Mutational analysis of a nanobody against a GIY-YIG nuclease family protein

The target was a bacterial GIY-YIG nuclease family protein: MSCFYVYILYSSSADMYYVGSTNDIERRLSEHNRIKGKFTDRGIPWRLVYKEVFPDRSQALSRELSIKKMKSRQYIEDLISRSDRLSR

The starting nanobody, numbered sequentially rather than by an antibody scheme, was: QWQLVESGGGLVQAGGSLRLSCTASGFTVSSYSMGWYRQTAGNEREWVAAILRDGYTFYADSVKGRFTISRDNAKNTVYLQMNSLKPEDTAVYYCAASRTPSVLLSGFVDYWGQGTPVTVSS

In silico complex, binder last:
């Protein structure tokens, strides 16, 4: 079964969050933590702090965009704090 | 003990409306991703609508624009307003709850209701 994820990364060095979507979180996290000459290079290392799982790409993309449209750090922190820290 | 109890199903003419309710006990609906599934005989349950903990909603394409999911935290209840009903909406409707924000996938559903039958006659 293929799963699609909306994810949030955090960088302690930059004190920033990054929101994305992917079908492979491990590969995507590795890509974010590799120097590419992009804006996200400033925040290496990035850590996964939140995820949501969806059955298809369009649902994941819609959710990713809705989170980005909030343009609110507090909203992102509320999402993270509401998640079960021991989620399985 | 936890429980999800659906109500509001029944027989309705095509073009009509029904409102399904799902009341939770043993947990707070606002702490979970909540959703509605439906099932016809001989088929797997299919996802219909979902409301995430922050209130964001999703709908299956087949019901978009006709169905609305909502939540009343004071009553610990989730609703499915079904308008412009069609014979193909005939199914047993199930309430679902997921601790993960992913009630759209049946494998991640933690709690299921007993189901409430809906029949839409032509």
């Amino acid at each position: 079964m293929s799963c699609f994820y909306v994810y949030i990364l955090y960088s302690s060095s930059a004190d920033m969050y990054y929101v994305g979507s992917t079908n492979d979180i491990e590969r995507r996290l590795s890509e974010h933590n590799r120097i590419k000459g992009k804006f996200t290079d400033r925040g290496i290392p990035w850590r996964l702090v939140y995820k949501e799982v969806f059955p298809d790409r369009s649902q994941a993309l819609s959710r990713e965009l809705s989170i980005k449209k909030m343009k609110s750090r507090q909203y992102i922190e509320d999402l993270i704090s509401r998640s079960d820290r021991l989620s399985r | 003990q936890w429980q999800l109890v659906e109500s509001g199903g029944g027989l309705v003419q095509a073009g009509g409306s029904l409102r399904l309710s799902c009341t939770a006990s043993g947990f707070t609906v606002s702490s979970y991703s909540m959703g509605w599934y439906r099932q016809t005989a001989g088929n797997e349950r299919e996802w219909v609508a979902a409301i995430l903990r922050d209130g964001y909603t999703f709908y299956a394409d087949s019901v978009k624009g006709r169905f609305t999911i909502s939540r009343d935290n004071a009553k610990n209840t989730v609703y499915l307003q079904m308008n412009s009903l069609k014979p193909e909406d005939t199914a047993v409707y199930y309430c679902a709850a997921s601790r993960t924000p992913s009630v759209l996938l049946s494998g991640f559903v933690d709690y299921w209701g007993q189901g409430t039958p809906v029949t839409v006659s032509s």

All structures and binding changes described here were computed predictions, not measurements.

In the first round, Y56S was predicted to bind far worse than the starting design, which served as the initial reference. The binder's Y56, in CDR2, had rested against the helical target residues R63 and S66, and with serine no reliable pose emerged. Serine probably could not replace the flat surface supplied by the ring.

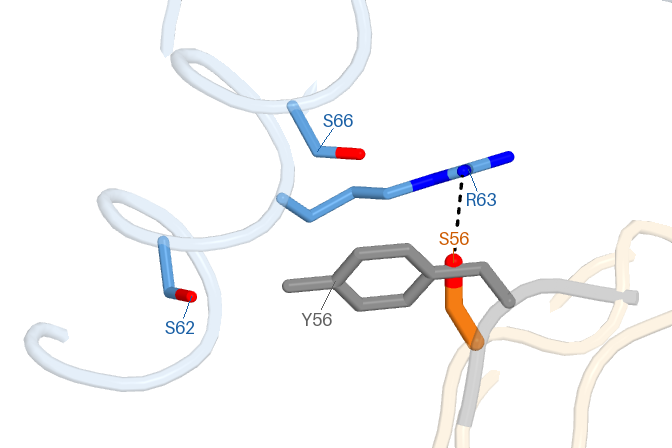
Y56S near target S62, R63 and S66, with the old side chain in gray, the new one in orange and target residues in blue. Only one of the repeated predictions is pictured each time, with dashes for its possible hydrogen bonds; the text goes by what most predictions agree on, which may be fewer bonds.

In round two, Y56N/S102L/L105I was expected to make the binder far inferior to the reference. Besides replacing the tyrosine, it altered two CDR3 residues: S102, which had touched target V53, and L105, which had covered target M1, V53, F54 and P55. The complex could not be placed with confidence, and the three effects could not be separated.

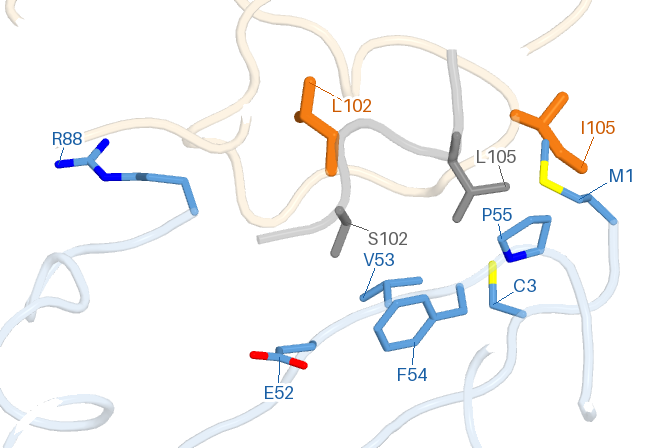
L105I and S102L, overlaid on the earlier pose, near target M1, V53, F54 and P55.

Following L52R/Y56R/F108I in round three, predicted binding was severely impaired. Binder L52 and Y56 had both lain against target R63, and binder F108 against target V53. No dependable pose remained. Two new arginines near the target's R63 may have been repelled, although the loss of aromatic packing was also a plausible cause.

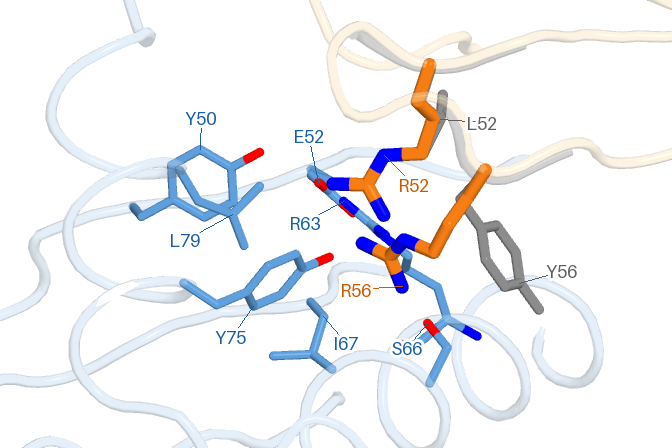
Y56R and L52R, overlaid on the earlier pose, near target E52, R63 and S66.

Relative to the reference, Y56Q/S102T/F108Q in round four was predicted to bind far worse, again without a settled pose. Flexible, polar glutamines replaced the rings that had met target R63, S66 and V53, and presumably packed less well. The contribution of the threonine was unresolved.

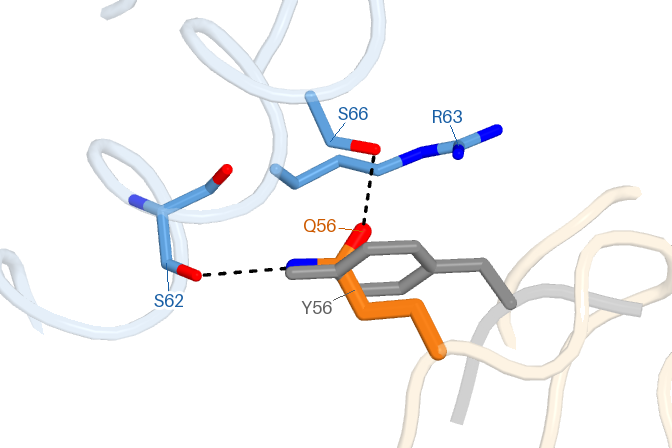
Y56Q beside target S62, R63 and S66.

In terms of predicted binding, Y59F/S102A/L104I in round five made the nanobody far superior, and it became the reference. The pose shifted. Binder position 59 in CDR2, previously without a steady contact, formed a backbone hydrogen bond to target Q59. A102 stayed against target V53, while I104 kept target F54 and P55 and exchanged Q59 for V53. Alanine and the β-branched isoleucine may have suited this hydrophobic stretch of strand, but none of the three mutations was tested alone.

Elsewhere, binder Y56 gained a hydrogen bond to the backbone of target R63, framework W47 reached target P55, and binder L52 moved from target R63 to E52. Binder F58 and L105 lost their contacts with target R63 and F54, respectively.

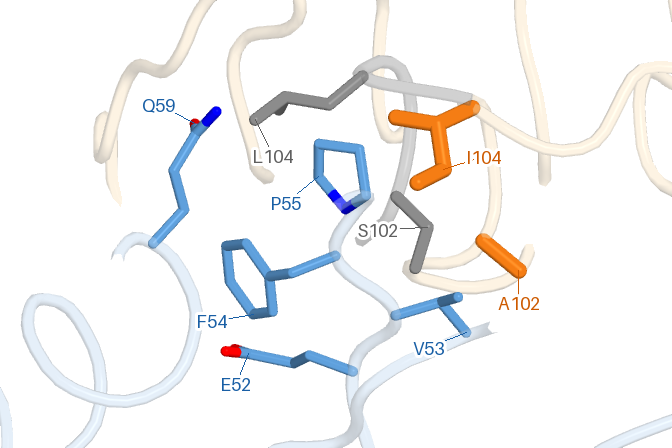
L104I and S102A near target V53, F54, P55 and Q59.

Following F108A in round six, the modelled complex showed improved binding, and the mutation was carried into the reference. In the shifted pose, this CDR3 phenylalanine had packed against the target's terminal R88 and formed a backbone hydrogen bond to it. Alanine made no lasting contact, and binder R99 also left target D84. These losses did not explain the gain.

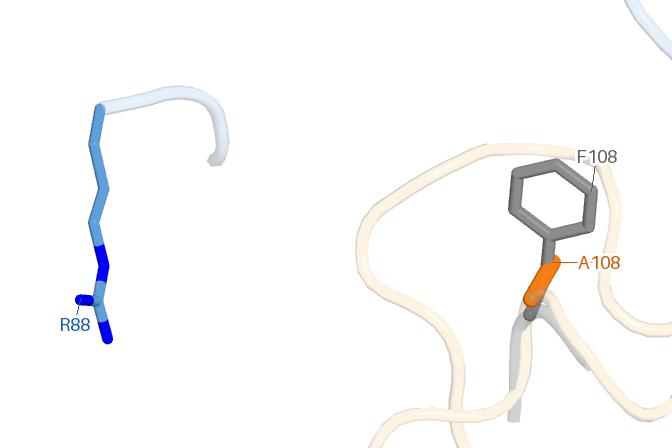
F108A beside target R88.

Relative to the new reference, F58V in round seven was predicted to bind worse. The CDR2 ring had spanned target F54 and P55, whereas valine reached only F54, and binder L52 lost its contact with target E52. The smaller side chain apparently could not cover the whole hydrophobic patch.

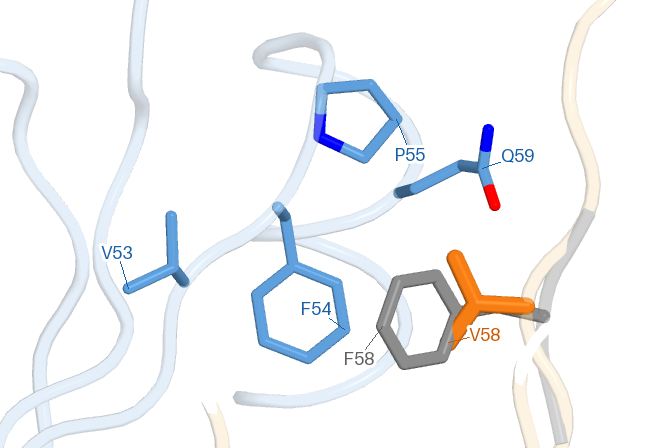
F58V near target V53, F54, P55 and Q59.

In round eight, F59Y/A102S/I104L was expected to make the binder far inferior to the reference. Restoring these starting residues removed the hydrogen bonds from binder positions 59 and 56 to target Q59 and R63. S102 only grazed target V53, and L104 no longer reached it. This supported the joint value of the round-five mutations, now in the presence of binder A108.

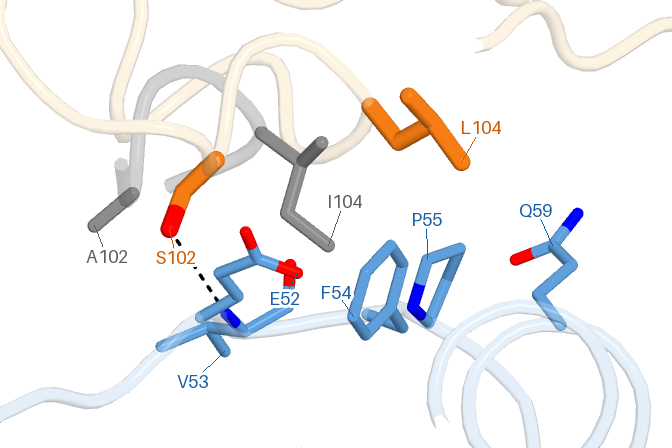
I104L and A102S near target V53, F54 and P55.

Following Y32M in round nine, computed binding was essentially unchanged, and the reference was retained. Neither side chain at this CDR1 position engaged the target steadily, which probably accounted for the tolerance.

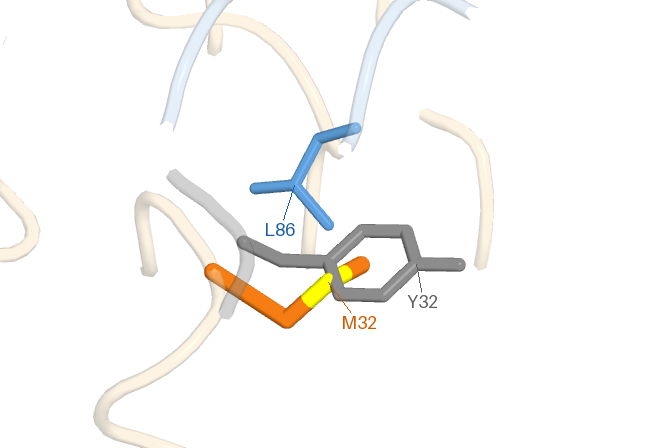
Y32M with target L86.

Compared with the reference, Y56F/F59Y/I104F in round ten was predicted to bind far worse. Binder F56 touched more target residues, adding F54 and S62, but lacked the hydroxyl and lost the hydrogen bond to the target's R63 backbone. Binder Y59 kept the backbone bond to target Q59, so that bond did not require phenylalanine, and binder F104 kept the partners of isoleucine. Although binder F58 gained target Q59, the L52 contact with target E52, the R53 backbone bond to target R82 and the D54 contact with target L79 all disappeared. Either the missing hydroxyl or the added bulk at 104 may have unsettled CDR2.

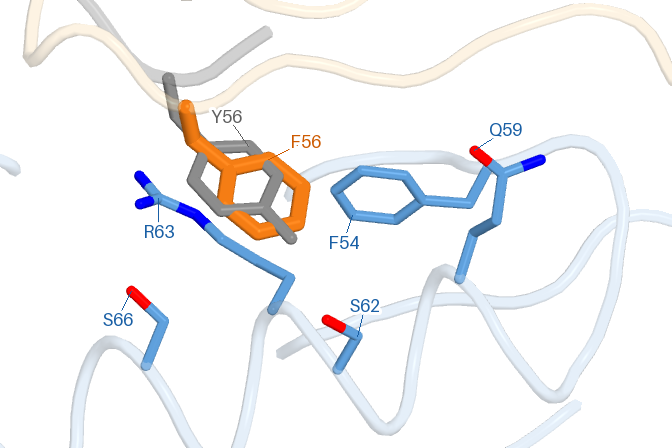
Y56F among target F54, S62, R63 and S66.

In terms of predicted binding, P101R in round eleven left the nanobody inferior to the reference. The CDR3 proline had sat against target Y50 and E52, with a main-chain hydrogen bond to target V53. Arginine kept Y50 and bonded to the target's K51 backbone and S83, but gave up E52 and V53, while binder Y56 lost target S66. The rigid proline probably held the loop against the strand in a way that the new polar contacts could not replace.

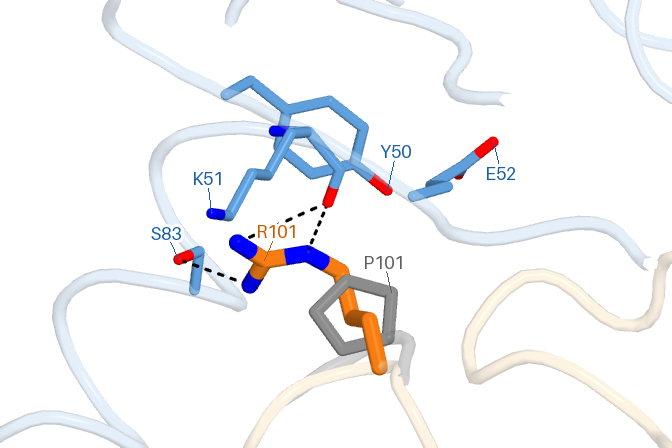
P101R near target Y50, K51, E52 and S83.

Following R53E/D54W/P101W in round twelve, modelled binding was greatly impaired and no trustworthy pose was found. In CDR2, R53 had lain against target R82 and L86, with a backbone bond to R82. Binder D54 had formed a salt bridge with target R63 and a hydrogen bond to target Y75. Tryptophan could not supply that charge pairing, but the charge reversal at 53 or the loss of proline might equally have contributed.

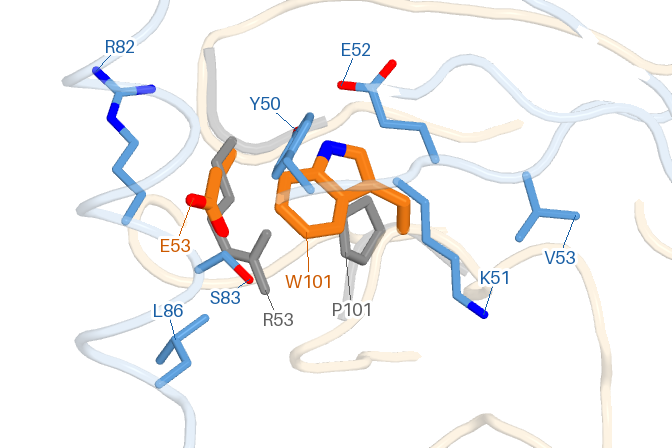
P101W and R53E, overlaid on the earlier pose, near target Y50, E52, R82 and L86.

Relative to the reference, Y32F in round thirteen was predicted to bind about the same and was not adopted. Phenylalanine brushed target L86 where tyrosine had made no steady contact, consistent with a peripheral position.

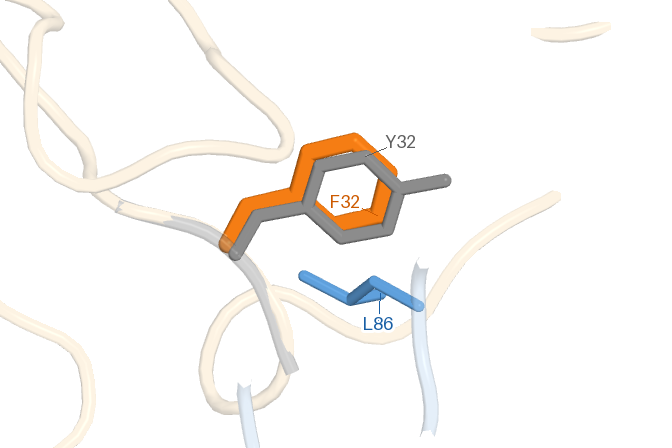
Y32F with target L86.

In round fourteen, S31W/R53F/Y56E was expected to leave the binder far inferior to the reference, and its placement became uncertain. S31 in CDR1 had only skimmed target L86, whereas binder R53 and Y56 had both packed and formed hydrogen bonds. A glutamate near target R63 might have seemed complementary, but any attraction was apparently insufficient in this combination.

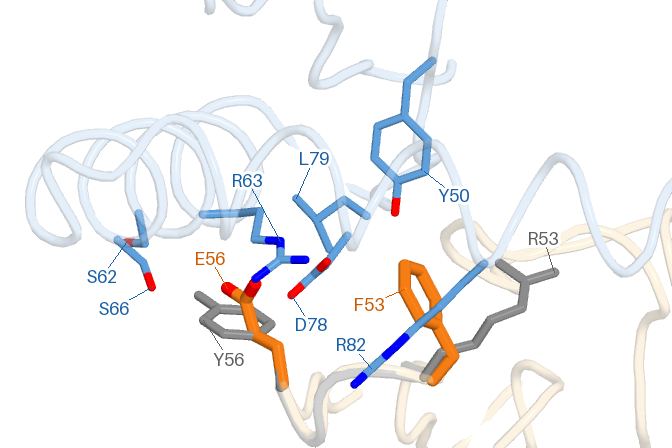
R53F and Y56E, overlaid on the earlier pose, near target R63, S66 and R82.

Following Y56Q alone in round fifteen, predicted binding was severely impaired, with no reliable pose. Glutamine can form hydrogen bonds, but it presumably lacked the reach and flat surface that let tyrosine lie against target R63 and S66 while bonding to the R63 backbone.

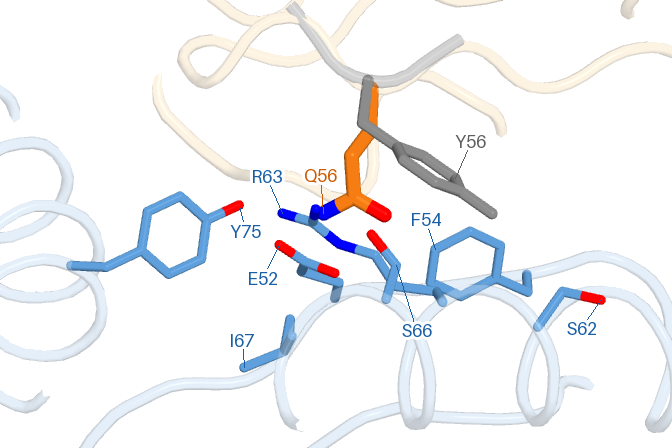
Y56Q, overlaid on the earlier pose, near target S62, R63 and S66.

Relative to the reference, Y32H/P101A/I104P in round sixteen was predicted to bind far worse. Binder A101 kept target E52 but lost Y50 and the main-chain bond to V53. P104 only grazed target V53, where isoleucine had covered V53, F54 and P55, and binder R53 lost its backbone bond to target R82. Histidine at 32 made no steady contact, so the CDR3 mutations were the likelier cause, although neither was isolated.

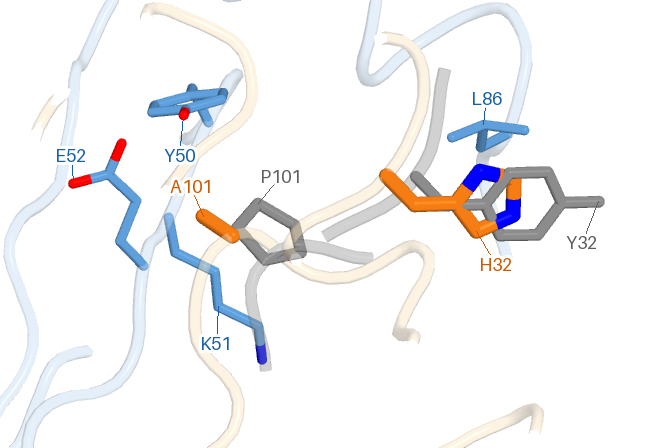
P101A and Y32H with target Y50, K51, E52 and L86.

The best design overall was therefore that of round six, carrying Y59F/S102A/L104I/F108A. It had a confidently modelled interface and was predicted to bind far better than the start. Its sequence was: QWQLVESGGGLVQAGGSLRLSCTASGFTVSSYSMGWYRQTAGNEREWVAAILRDGYTFFADSVKGRFTISRDNAKNTVYLQMNSLKPEDTAVYYCAASRTPAVILSGAVDYWGQGTPVTVSS

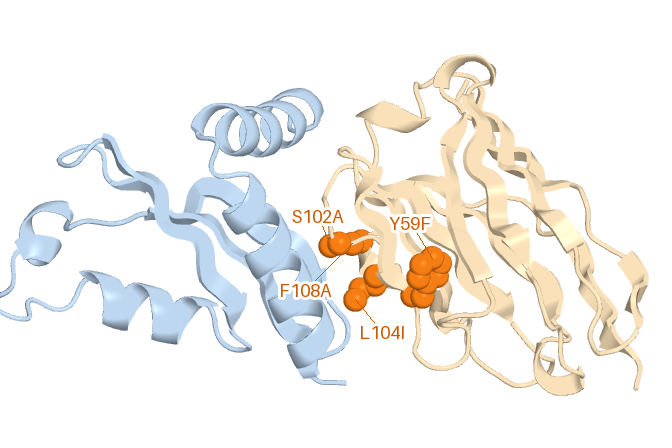
The final complex, with the target in pale blue, the binder in pale orange and the Y59F/S102A/L104I/F108A side chains as orange spheres.

Taken together, the predictions favored a binder that met the target's helices with CDR2 and its Y50 to P55 segment mainly with CDR3. In CDR2 they favored tyrosine at 56, offering both a ring and a hydroxyl, and phenylalanine over the smaller valine at 58. Binder R53 and the acidic D54 engaged target R82 and R63, although neither was mutated alone.

In CDR3 they favored proline at 101 and nonpolar residues against target V53, with binder A102 and I104 supported only as a set with F59. Alanine was preferred to phenylalanine at 108, and binder position 32 tolerated methionine or phenylalanine. The predictions argued against replacing binder Y56 or P101, and against trading their hydrogen bonds to the backbone of target R63 and V53 for other contacts.